Interviewer: What is the starting design, and how does it sit?

The target is a Streptococcus bacteriocin immunity protein: MDYSTIIDQLYNALLDKEVAGQPELYGICLQAKKELEQKEPENLVFTRFSRSLSWYLVCHKYQAPKSIIELAMAVEKIAQEYRSQVAWSQLLGSLFSRGRN

The binder is an antibody Fv: VH: QVQLQESGPGLVKPSETLSLTCTVSGGSIGRLFTLWGWIRQPPGKGLEWIGSIPPVEITDYNPSLKSRVTISVDTSKNQFSLKMNSMTAADTAVYYCARERLVPSSGSSGTLVPIFDYWGQGTLVTVSS VL: QSALTQPPSVSGAPGQRVAISCTGSSANIGSGRDVHWYQQLPRTAPKLLIYGNSKRPSGVPDRFSGSQSGTSASLVITGLQPEDEADYFCQSTEGDPFDRVFGTGTKVTVL

Designer: The structures and binding effects here all come from computation rather than measurement. HC and LC mark the antibody's heavy and light chains, each numbered sequentially; unmarked residues are the target's. HC loops cover a helical face including L57, V58, I69 and M73, and pair backbones with the loop at Y62 and A64. LC D96 forms a salt bridge with K61.

Interviewer: What happens with HC F33L, HC L112Y and LC D96N?

Designer: Predicted affinity is far lower. Originally, the two HC residues fill the hydrophobic patch around L57, and LC D96 pairs with K61. The mutant has no reliable placement, so the cause is unclear.

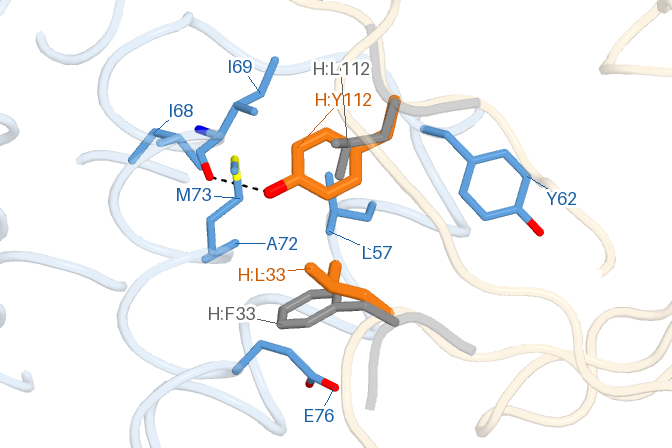
HC L112Y and HC F33L near L57, I69 and M73, with old side chains gray, new ones orange and target residues blue. Only one of the repeated predictions is pictured each time, with dashes for its possible hydrogen bonds; only those that persist from model to model count as bonds in the text.

Interviewer: And HC P104L, HC G110R and LC S31A?

Designer: This mutant is superior by the score and becomes the current lead. HC R110 keeps glycine's backbone hydrogen bond to A64 and adds a salt bridge to E18, a plausible source of the gain. HC L104 only grazes I69, where proline lay against I69 and M73. LC position 31 stays out of contact.

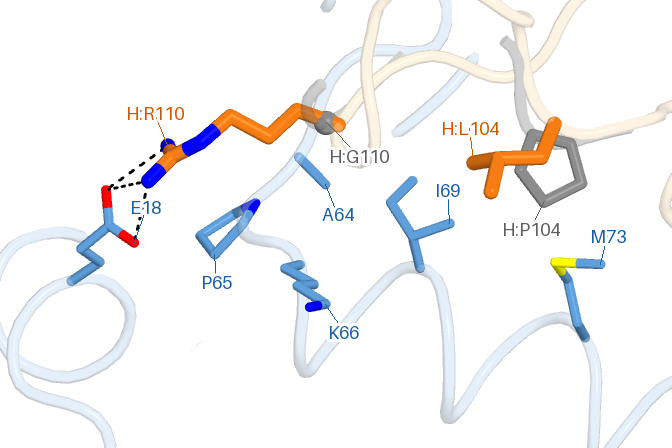
HC G110R and HC P104L near E18, A64 and I69.

Interviewer: What about HC R110Y with HC T111S?

Designer: The pair is computed to be strongly unfavorable. Tyrosine keeps the A64 bond and rests on P65, but has no charge to offer E18. The smaller serine loosens contact with Q63. Either loss could matter.

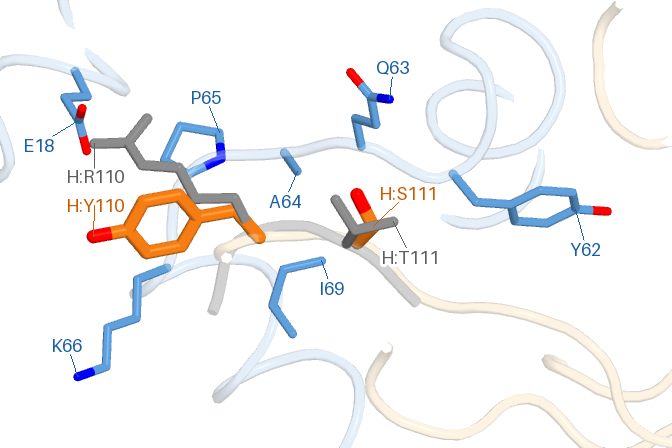
HC R110Y and HC T111S near E18, Q63 and P65.

Interviewer: How do HC R31G and HC L35N fare?

Designer: Predicted affinity is higher, and both are carried forward. Glycine gives up bonds to E76 and Q80, but removes a positive charge near R83. Asparagine hydrogen-bonds to Y62, which leucine hardly reached. HC L32 also settles against S54 and A72, its backbone bonding to E76. The credit can't be divided.

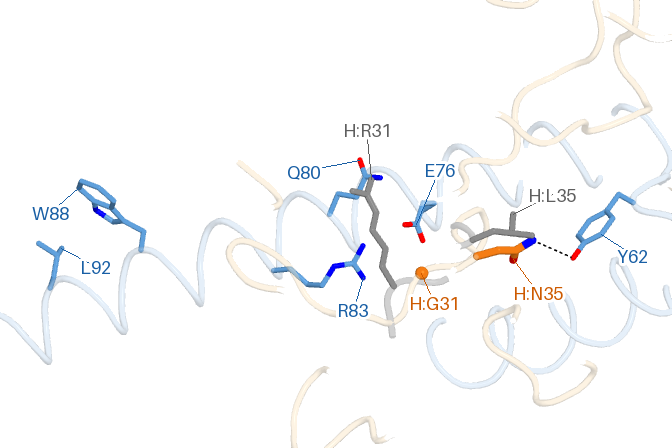
HC R31G and HC L35N near Y62, E76 and R83.

Interviewer: And HC L102E with HC R110N?

Designer: They are predicted to be very harmful, and no dependable pose emerges. Glutamate puts a charge where leucine lay against Y62, and asparagine cannot form the E18 salt bridge. Both are possible causes.

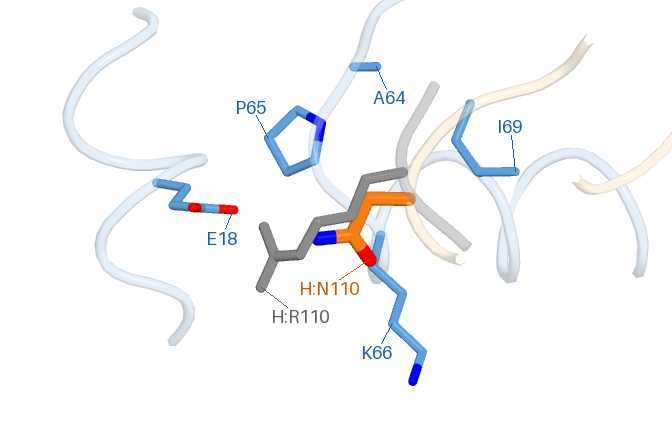
HC R110N near E18 and A64.

Interviewer: What about HC L32I, HC N35D and HC L102E?

Designer: The mutant is far inferior by the score. Isoleucine reaches S50 but loses L53 and S54. Both new acids still touch Y62, while LC F98 leaves it and LC P97 leaves K61. Burying two negative charges beside that ring may be costly.

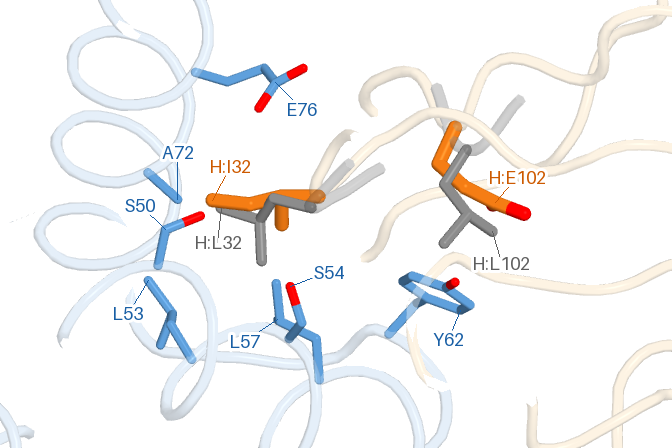
HC L32I and HC L102E near L53, S54 and Y62.

Interviewer: And HC V56S with HC I58L?

Designer: Predicted affinity is lower. Leucine preserves isoleucine's contacts with W55 and V58. HC S56 gains a backbone hydrogen bond to S54 but loses V58, suggesting this spot prefers a nonpolar side chain.

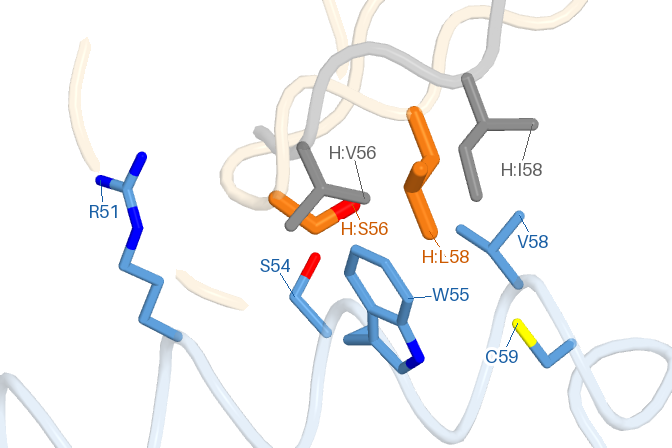
HC V56S and HC I58L near S54, W55 and V58.

Interviewer: What do HC P54I, HC R101N and LC D96S do?

Designer: They are computed to be unfavorable. Isoleucine still meets V58, but neighboring HC V56 loses W55 and V58, perhaps because proline shaped the loop. Asparagine drops a faint Q80 contact, and serine forfeits the K61 salt bridge.

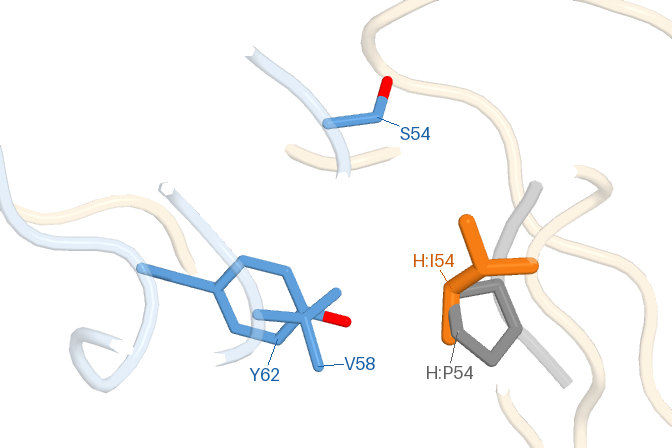
HC P54I near S54, V58 and Y62.

Interviewer: How about HC N35Y and HC V56G?

Designer: Predicted affinity is much lower. Tyrosine leans on Y62 without asparagine's hydrogen bond, and glycine abandons S54, W55 and V58. The antibody shifts, and HC L32 loses its bond to E76.

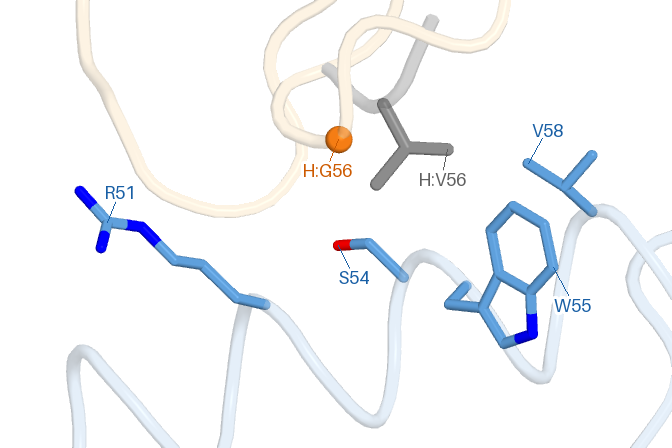
HC V56G near S54, W55 and V58.

Interviewer: And HC F33Y, HC I58V and HC S109T?

Designer: This combination is inferior by the score. Tyrosine trades M73 for L57 and bonds to the A72 backbone. Valine keeps W55 and V58, and threonine keeps K66. HC L104 loses M73, but the contacts offer no clear explanation.

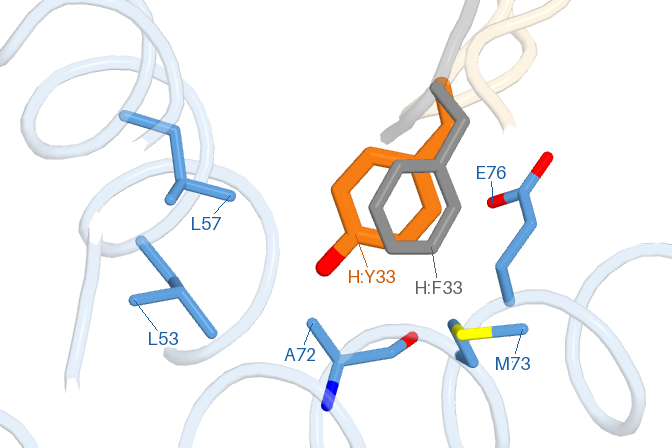
HC F33Y near L57, A72 and M73.

Interviewer: What about HC F33L with HC L112F?

Designer: The pair is predicted to be helpful and joins the current lead. HC F112 adds A72 and M73 to leucine's contacts with L57 and I69. HC L33 releases A72, and both its backbone and HC T34 now bond to E76. The smaller residue may make room for the new ring. HC F33L also appeared in the poorly ranked mutant with HC L112Y, so its context seems to matter.

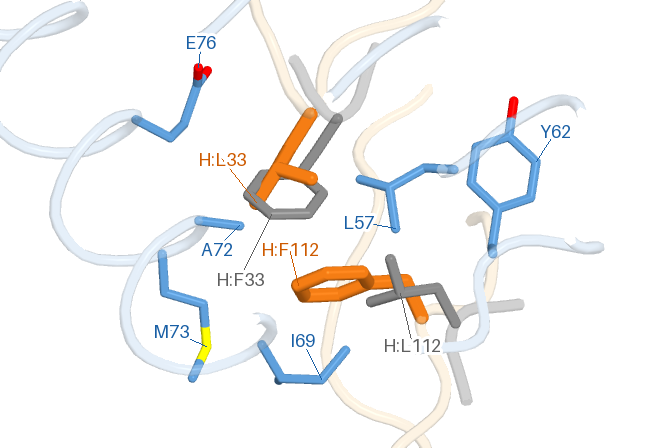
HC L112F and HC F33L near L57, A72, M73 and E76.

Interviewer: And HC G107S, HC T111R and HC F116V?

Designer: Predicted affinity is about the same, so the current lead stays. Arginine retains the Q63 contact and adds a bond to the K61 backbone, without evident benefit. The other two positions make no lasting contact before or after.

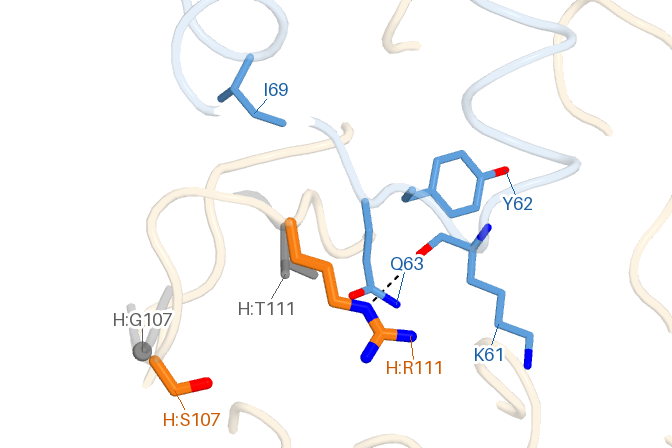
HC T111R and HC G107S near K61 and Q63.

Interviewer: What comes of HC V103I, HC T111R and LC D96S?

Designer: They are predicted to be harmless, but bring no gain. HC position 103 stays clear of the target, and arginine adds a hydrogen bond to Q63. Serine replaces the K61 salt bridge with a hydrogen bond, so that charge pair looks dispensable here.

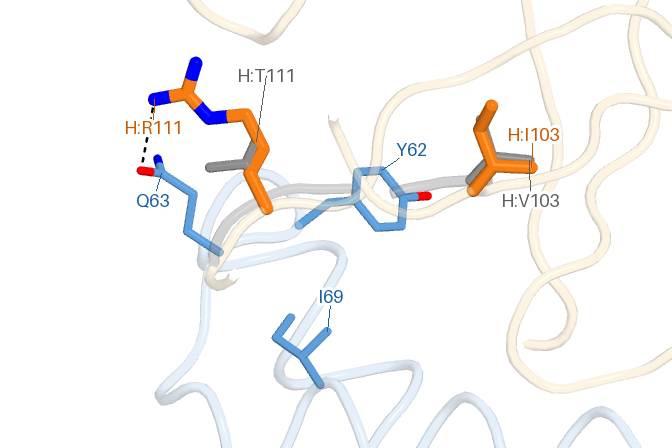
HC T111R and HC V103I near Y62 and Q63.

Interviewer: And HC V103I with HC G107S?

Designer: The mutant is level by the score. Neither position steadily touches the target in either form, which probably explains the tolerance.

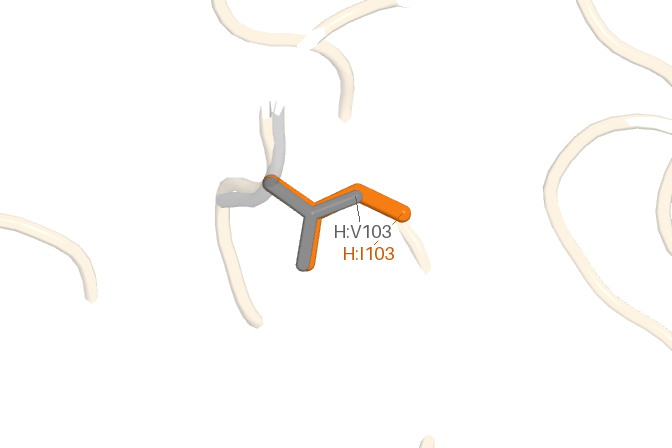
HC V103I, with no target residue close enough to draw.

Interviewer: What about HC L33F, HC T34G and HC F112V?

Designer: They are computed to be highly unfavorable. HC F33 spreads across S50, L53, S54 and L57, apparently displacing HC L32. Both HC positions 33 and 34 lose their E76 hydrogen bonds, and valine no longer reaches L57 or A72.

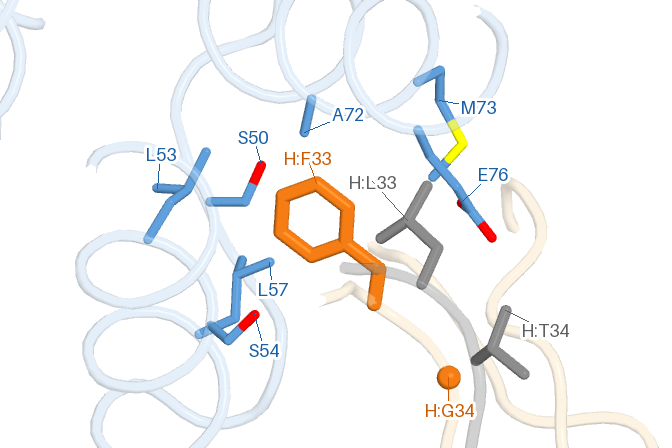
HC L33F and HC T34G near L53, L57 and E76.

Interviewer: And HC D60N with HC T111R?

Designer: Predicted affinity is essentially unchanged. HC position 60 remains off the interface, and arginine rests on Q63 as threonine does. HC S28 loses R83 at no apparent cost.

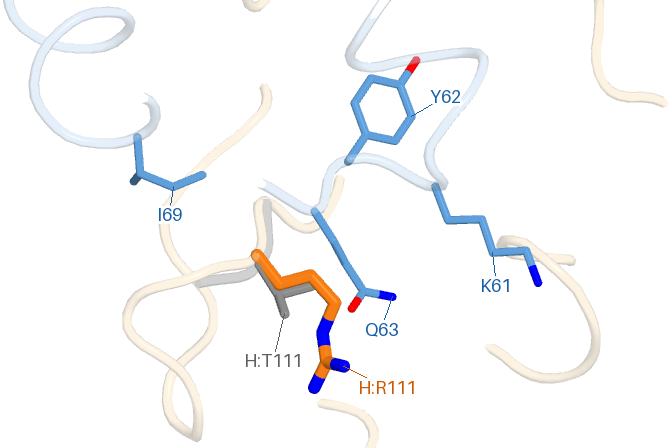
HC T111R near K61 and Q63.

Interviewer: Which design is best overall?

Designer: The current lead, far superior to the start by the score, with a confidently predicted interface. It carries HC R31G, F33L, L35N, P104L, G110R and L112F, plus LC S31A.

Its sequence is: VH: QVQLQESGPGLVKPSETLSLTCTVSGGSIGGLLTNWGWIRQPPGKGLEWIGSIPPVEITDYNPSLKSRVTISVDTSKNQFSLKMNSMTAADTAVYYCARERLVLSSGSSRTFVPIFDYWGQGTLVTVSS VL: QSALTQPPSVSGAPGQRVAISCTGSSANIGAGRDVHWYQQLPRTAPKLLIYGNSKRPSGVPDRFSGSQSGTSASLVITGLQPEDEADYFCQSTEGDPFDRVFGTGTKVTVL

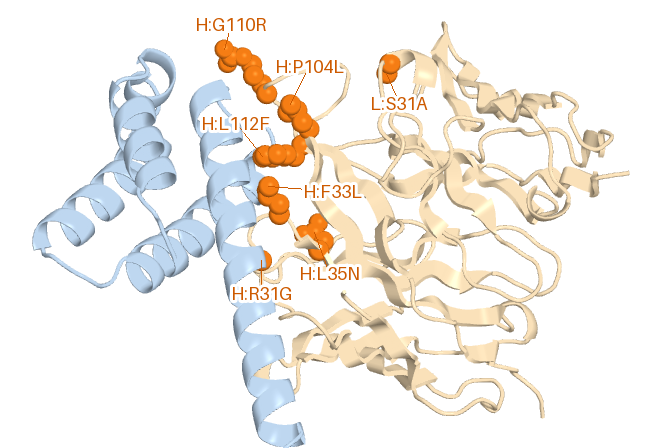
The final complex, target pale blue and antibody pale orange, with changed side chains as orange spheres.

Interviewer: What does this target want from a binder?

Designer: The predictions favor hydrophobic cover on the helices: phenylalanine at HC 112 over L57, I69, A72 and M73, leucines at HC 32 and 33, and branched nonpolar residues at HC 56 and 58 against W55 and V58. Around that, they favor arginine at HC 110 for E18, leucine at HC 102 and asparagine at HC 35 for Y62, hydrogen bonds from HC 32 through 34 to E76, and backbone pairing with Y62 and A64.

They disfavor mutants that put acids beside Y62, shrink HC 56 or 112, or remove the HC 110 charge. Since the mutations come in groups, each individual preference remains an inference.